Researcher: The target is a PhoU domain-containing protein from Candidatus Berkelbacteria, possibly just one domain of it, and the binder is a nanobody.

Target sequence: MTKERIIIESMASDLKRVCLGLERKSDKMAERFLAEAEKRRNEAVSIALPNYIKDILDKVSFLRNNIHQSRAAEDCLMYSVLLQNFARRK

Starting nanobody: QVQLQESGGGLVQAGGSLRLSCAGSGRTPSIDLMAWFRQAPGKEREFVSSIIFYTNPPVYRDSVKGRFTIARDNAANAVYLQMNSLKPEDTAVYYCAALGDPGSSGYWGQGTQVTVSS

Here is the predicted structure of the unmutated complex.
């Protein structure tokens, strides 16, 4: 498993847990895993990635400011799935 | 402003088929991906299928492979989900989603109900 794949799969897992935290109304869980997702996003910015994955990295960088918007949980789920599908595509 | 609207849901007997449509209104956004999700009562929303315009073959959750087909109609700016051999466990509200422009949140439809009776 490449370093790139590990970083992306970890971020996908973290974003799924942000989604769960938001759905369960657990600010503590959502904040914990948002912080982890931000760390993985920062590790990923120098990796050569397709444009749609780079767009997701940008959306993660804005997620903290948008975390209480009505569709934040759904967006986290979408980002998580797209990242996971990318990481597992081969 | 782009809004997503699902259609084509309904009640169908097990073994039957439905075709869902997802269309955007307004100006076409810069989107690289459209996807279908579904949510059954009391369950978490789950991925069903996705399609990327220019790079990869469609992706399906394992439980729908061979039964569901996603396709894009670029002229209509729409995505379709053909659902064959439907099972009661496919009963859910189906949502379409689009990634949206850089720096913005994603786009989501309001959902369409699919009910598969045994």
């Amino acid at each position: 498993m490449t370093k790139e794949r590990i970083i992306i799969e970890s971020m996908a897992s973290d974003l799924k847990r942000v989604c769960l935290g938001l759905e369960r109304k657990s600010d503590k869980m959502a904040e914990r895993f948002l912080a982890e997702a931000e760390k993985r996003r920062n590790e990923a910015v120098s990796i050569a990635l397709p444009n749609y994955i780079k767009d997701i990295l940008d959306k993660v960088s804005f997620l903290r400011n948008n975390i209480h918007q009505s569709r934040a949980a759904e967006d986290c789920l979408m980002y998580s799935v797209l990242l996971q599908n990318f990481a597992r595509r081969k | 402003q782009v809004q997503l609207q699902e259609s084509g849901g309904g009640l169908v007997q097990a073994g039957g088929s439905l075709r869902l449509s997802c269309a955007g209104s307004g100006r076409t956004p810069s989107i690289d991906l459209m996807a279908w999700f579904r949510q059954a009562p009391g369950k978490e929303r789950e991925f069903v299928s996705s399609i990327i315009f220019y790079t990869n073959p469609p992706v399906y959750r394992d439980s729908v492979k061979g039964r569901f087909t996603i396709a894009r109609d670029n002229a209509a700016n729409a995505v379709y989900l053909q659902m064959n051999s439907l099972k009661p466990e496919d009963t859910a509200v189906y949502y379409c989603a689009a990634l949206g422009d850089p720096g913005s949140s994603g786009y989501w439809g309001q959902g369409t109900q699919v009910t598969v009776s045994s």

Where does it sit?

Modeller: On a largely helical surface. All structures and binding effects here are computed, not measured, and nanobody numbering is simply sequential. Framework residues F37, F47 and W108 cover the target's hydrophobic L77, M78 and V81, while E44 and R45 pair with target K16 and E74. CDR1 and CDR2 meet target Y52, L82 and N85, and the CDR3 backbone hydrogen-bonds to target K59 and D75.

Researcher: How would you describe the impact of I52L/G100S/G103L on binding?

Modeller: Strongly negative, most likely. I52 in CDR2 rests against target Y52, and both CDR3 glycines graze target K59. The mutant has no reliable pose, so the responsible replacement is unclear.

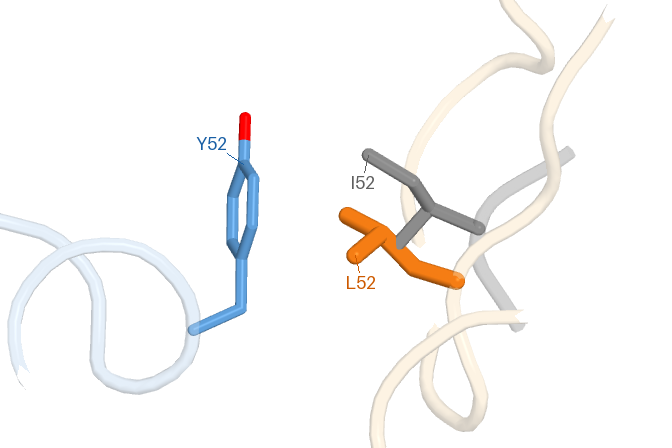
I52L beside target Y52, with the old side chain gray, the new one orange and target residues blue. These views use one predicted model apiece and draw its polar contacts as dashes; some don't hold up in repeat predictions, and the text doesn't count them.

Researcher: Does P102G strengthen the nanobody's hold?

Modeller: No, predicted binding gets much weaker. This CDR3 proline only brushes target D55 and K59, yet without it no convincing pose emerges. Its rigidity may support the loop in this template.

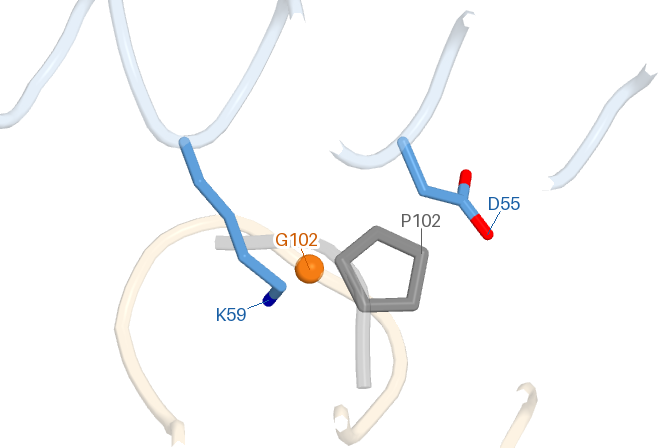
P102G near target D55 and K59.

Researcher: Is I52F/A97M/A98Y likely to be harmful?

Modeller: Yes, likely very harmful, and the pose becomes uncertain. All three side chains grow, one against target Y52 and two at the base of CDR3, just reaching target M78. Crowding is plausible.

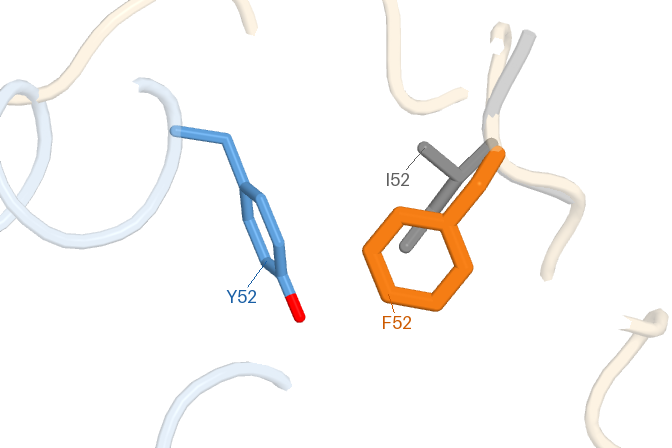
I52F overlaid on the template's pose, beside target Y52.

Researcher: How does V59W look for binding?

Modeller: Poor; predicted binding deteriorates. The CDR2 valine lies against target N85, and tryptophan keeps that contact while also reaching target R89. The contacts don't explain the loss, though a large aromatic may suit this polar patch badly.

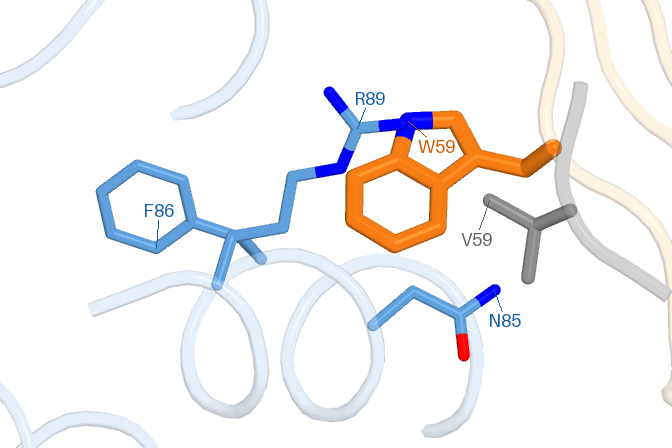
V59W with target N85, F86 and R89.

Researcher: What impact does L33M/A98P/S105K have?

Modeller: A very negative one, most likely, leaving no dependable pose. L33 in CDR1 normally meets target L82. In CDR3, proline constrains the backbone near target M78, and lysine adds positive charge near target K59. Any of these could matter.

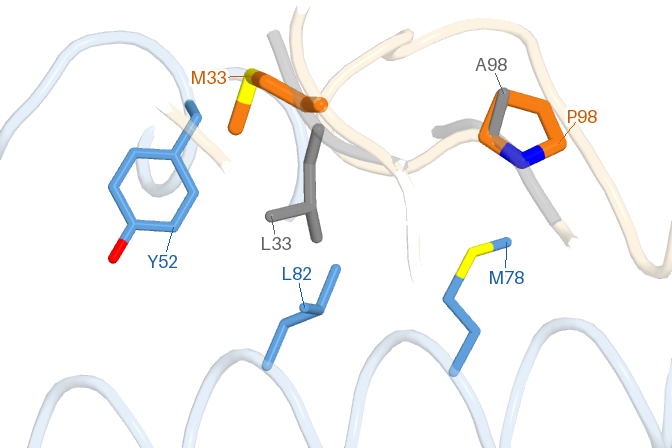
L33M and A98P overlaid on the template's pose, with target Y52, M78 and L82.

Researcher: Does V59S/A97D/G100L strengthen binding?

Modeller: No, it is predicted to be far weaker, with placement unresolved. Serine offers target N85 less surface than valine, aspartate puts charge near hydrophobic target M78, and leucine adds bulk near target K59. Their effects can't be separated.

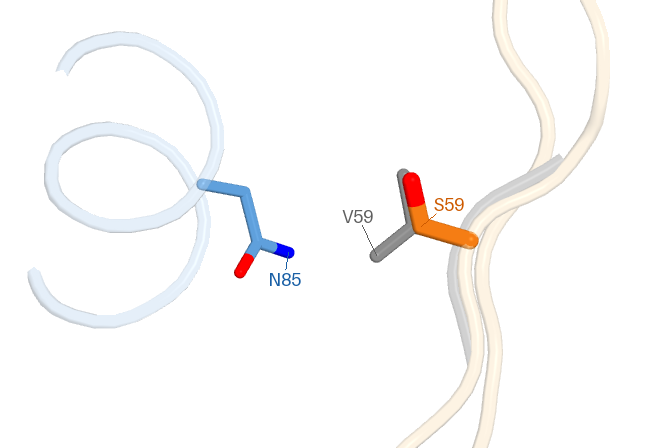
V59S overlaid on the template's pose, beside target N85.

Researcher: Is D32G/L99I/G106F likely to hurt?

Modeller: Yes, likely badly, and no trustworthy pose remains. D32 in CDR1 has no stable contact, but in CDR3, L99 nestles among target I56, K59 and Y79, and G106's backbone bonds to target D75. Earlier branching at 99 or a ring at 106 could disturb that fit.

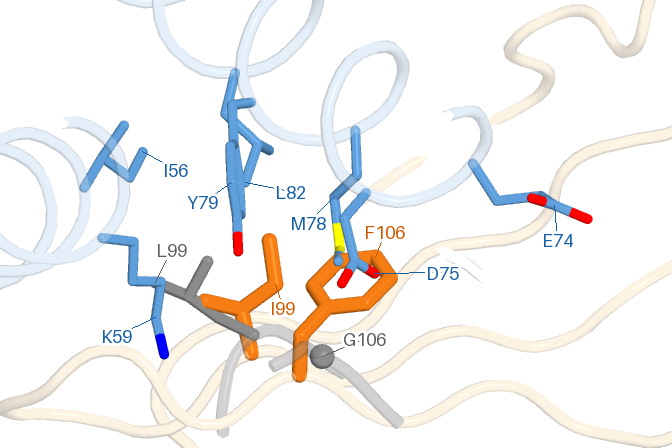
L99I and G106F overlaid on the template's pose, with target I56, K59, D75, M78 and Y79.

Researcher: How does G106D look by itself?

Modeller: Very poor; modelled binding falls sharply and the pose is undefined. The glycine bonds to target D75, so an aspartate here probably suffers repulsion between two carboxylates.

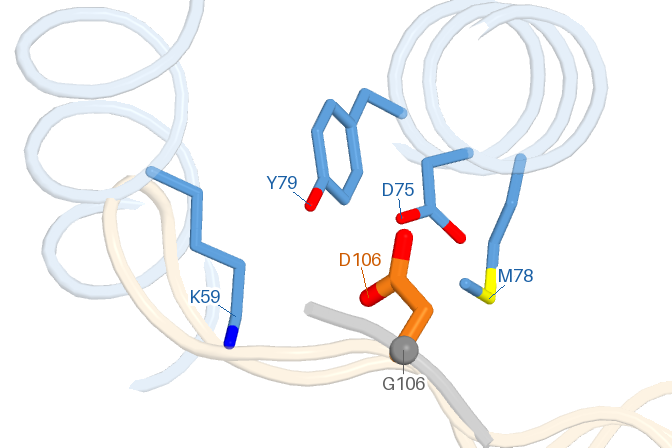
G106D overlaid on the template's pose, with target K59, D75, M78 and Y79.

Researcher: How would you describe the impact of D32R?

Modeller: Positive, most likely. Where aspartate makes no lasting contact, arginine forms a salt bridge from CDR1 to target D55, so a long, complementary side chain probably explains the gain. L99 also trades packing against target K59 for M78 and L82, and the S105 backbone bonds to target K59. This becomes the template.

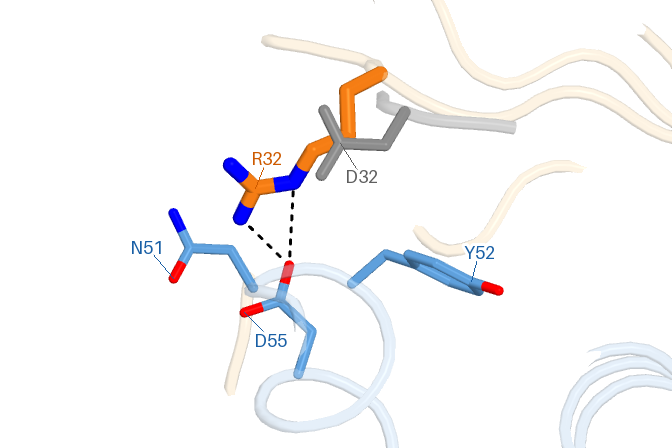
D32R with target N51, Y52 and D55.

Researcher: Does V59A/L99Y/G103P tighten the hold?

Modeller: No, predicted binding gets much weaker, with no credible pose. Alanine trims the side chain facing target N85, tyrosine may overfill L99's hydrophobic niche, and proline stiffens CDR3 near target D58 and F62.

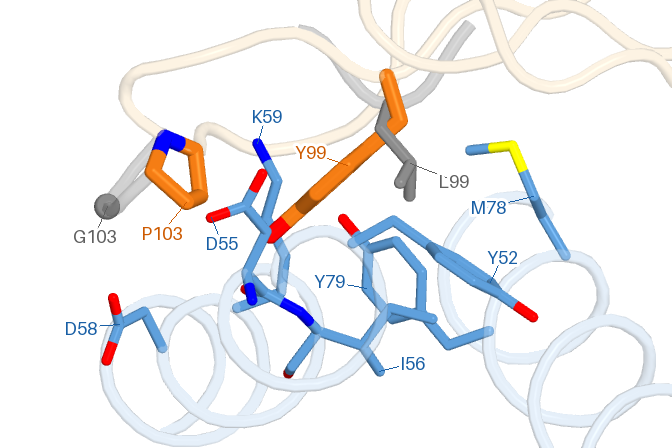
L99Y and G103P overlaid on the template's pose, with target I56, D58, K59, M78 and Y79.

Researcher: Is N56S/S105N/G106P likely to be harmful?

Modeller: Yes, likely harmful. Position 56 in CDR2 makes only glancing contact either way. N105 bonds to target N66, giving up serine's contacts with target K59 and F62. P106 lies against target D75, M78 and Y79, but lacks a backbone NH and loses glycine's hydrogen bonds. R32's salt bridge also disappears, suggesting a wider shift.

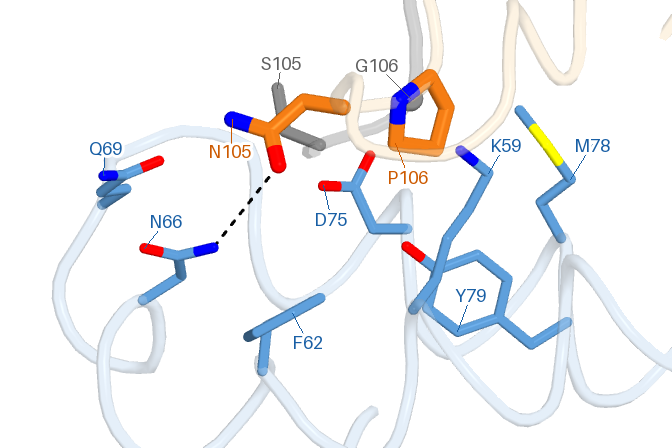
G106P and S105N with target K59, F62, N66, D75, M78 and Y79.

Researcher: How does P57E/P102G/G106N look?

Modeller: Promising: predicted binding improves, making this the template. In CDR2, E57 turns a backbone hydrogen bond with target R89 into a salt bridge. G102 swaps proline's packing against target D58 for backbone bonds to target D55 and K59. N106 hydrogen-bonds to target K59, D75 and Y79 and touches M78; unlike aspartate, its neutral amide can donate to a carboxylate. Backbone bonding to target K59 also shifts from L99 and D101 to G100.

No replacement earns sole credit. Since P102G alone fares badly in the starting design, it appears to depend on its surroundings.

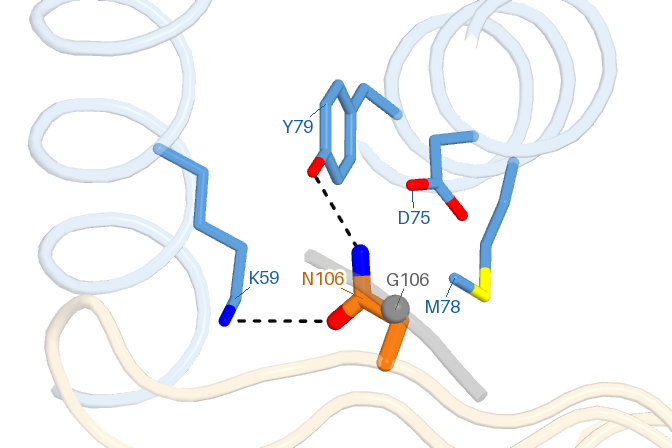
G106N with target K59, D75, M78 and Y79.

Researcher: What is the impact of L33Y/I52M/V59H?

Modeller: Strongly negative, most likely. L33 touches both Y52 and L82 in this template's target, whereas tyrosine keeps only L82. M52 and H59 retain their partners, target Y52 and N85, but G102 loses its bond to target D55. These modest changes hardly explain so large a drop.

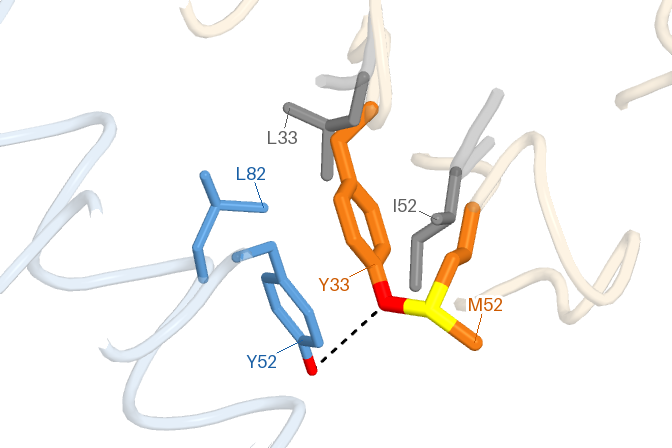
L33Y and I52M with target Y52 and L82.

Researcher: Does L33Y/I52T/G102D strengthen binding?

Modeller: No, it is expected to weaken greatly. Y33 again misses target Y52, though T52 still touches it. D102 keeps the backbone bond to target K59 but loses the one to D55, perhaps through charge repulsion. The shared L33Y is a suspect, but is never isolated.

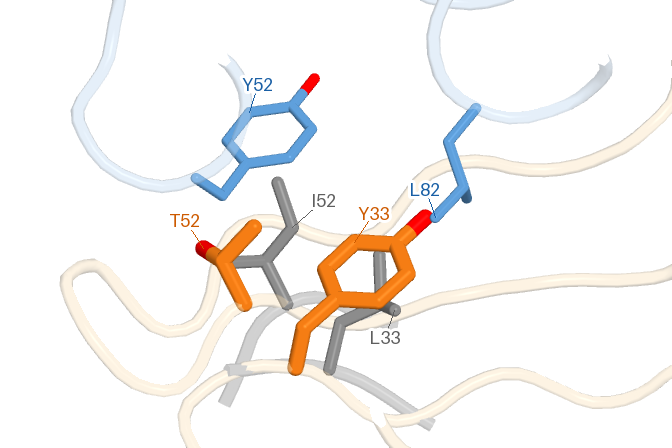
L33Y and I52T with target Y52 and L82.

Researcher: Is I52Y/L99E/G102R likely to do harm?

Modeller: Yes, likely so. The nanobody's new tyrosine only skims target Y52. E99 forms a salt bridge with target K59 but abandons target I56 and Y79, and R102 leans on target D55 without glycine's backbone bonds. R32 also ends up near the like-charged target K59. The new bridge apparently can't offset these costs.

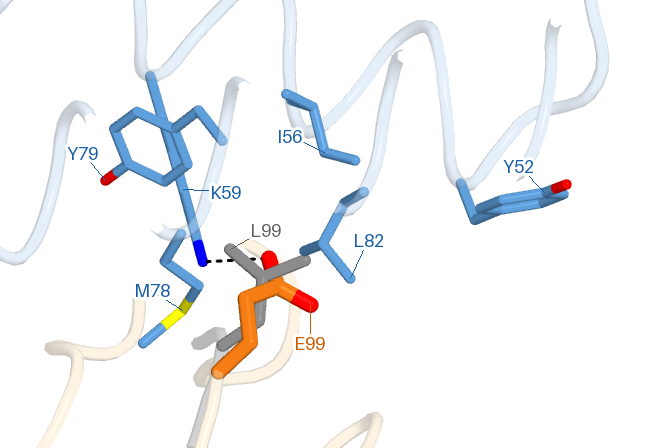
L99E with target Y52, I56, K59, M78, Y79 and L82.

Researcher: How does F53L/D101K/G103T look?

Modeller: Promising: modelled binding improves, and this becomes the template. Position 53 in CDR2 stays clear of the target, and K101, like the aspartate, only grazes target D55 and K59. T103 settles against target D58 and F62, where glycine merely brushed target K59, while N106 loses its hydrogen bond to that lysine. Threonine's packing may help, as may the charge reversal near target acids, but neither is isolated.

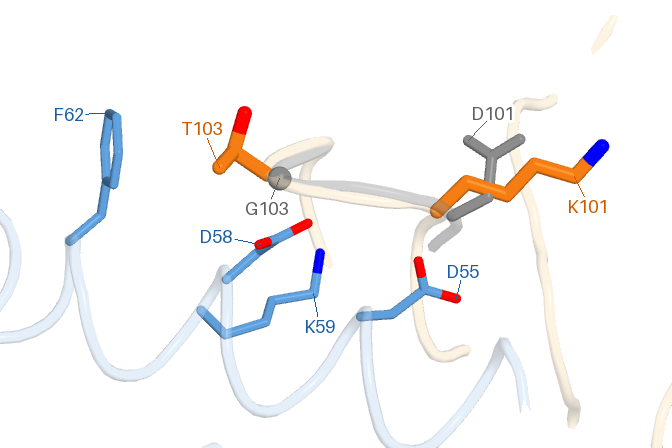
G103T and D101K with target D55, D58, K59 and F62.

Researcher: Which design is best overall?

Modeller: That last mutant, carrying D32R/F53L/P57E/D101K/P102G/G103T/G106N. It has a confident modelled interface and is predicted to bind far better than the start.

Final nanobody: QVQLQESGGGLVQAGGSLRLSCAGSGRTPSIRLMAWFRQAPGKEREFVSSIILYTNEPVYRDSVKGRFTIARDNAANAVYLQMNSLKPEDTAVYYCAALGKGTSSNYWGQGTQVTVSS

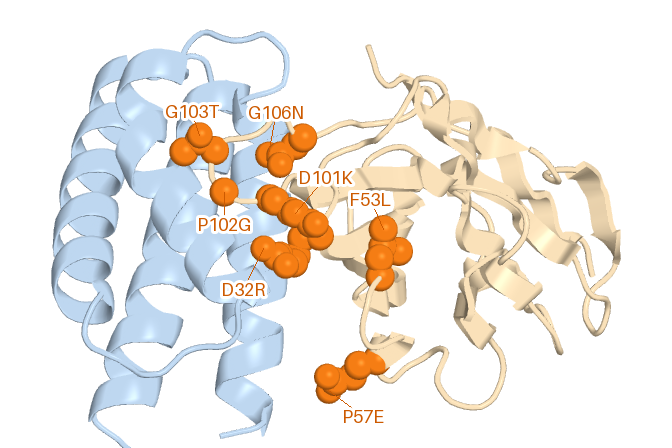
The final complex, with the target pale blue, the nanobody pale orange and side chains that differ from the start as orange spheres.

Researcher: So what does this target want from a binder?

Modeller: The predictions favor a hydrophobic core bordered by matched charges. Nanobody F37, F47 and W108 cover the target's L77, M78 and V81 patch. Aliphatic L33, I52 and L99 meet target Y52, I56, Y79 and L82, with V59 against target N85. Around them, nanobody R32, E44 and E57 pair with target D55, K16 and R89; arginine at 32 is the only gain shown by a single replacement.

In CDR3, they favor backbone bonds to target K59 from G100, G102 and S104, threonine at 103 against target D58 and F62, and a neutral hydrogen-bonding amide at 106 facing target D75 and Y79.

They disfavor aspartate at nanobody position 106, tryptophan at 59, and glycine at 102 without the accompanying replacements. Every mutant altering L33, I52, A97, A98 or L99 also fares worse, though always with other changes, so those are best kept as a precaution.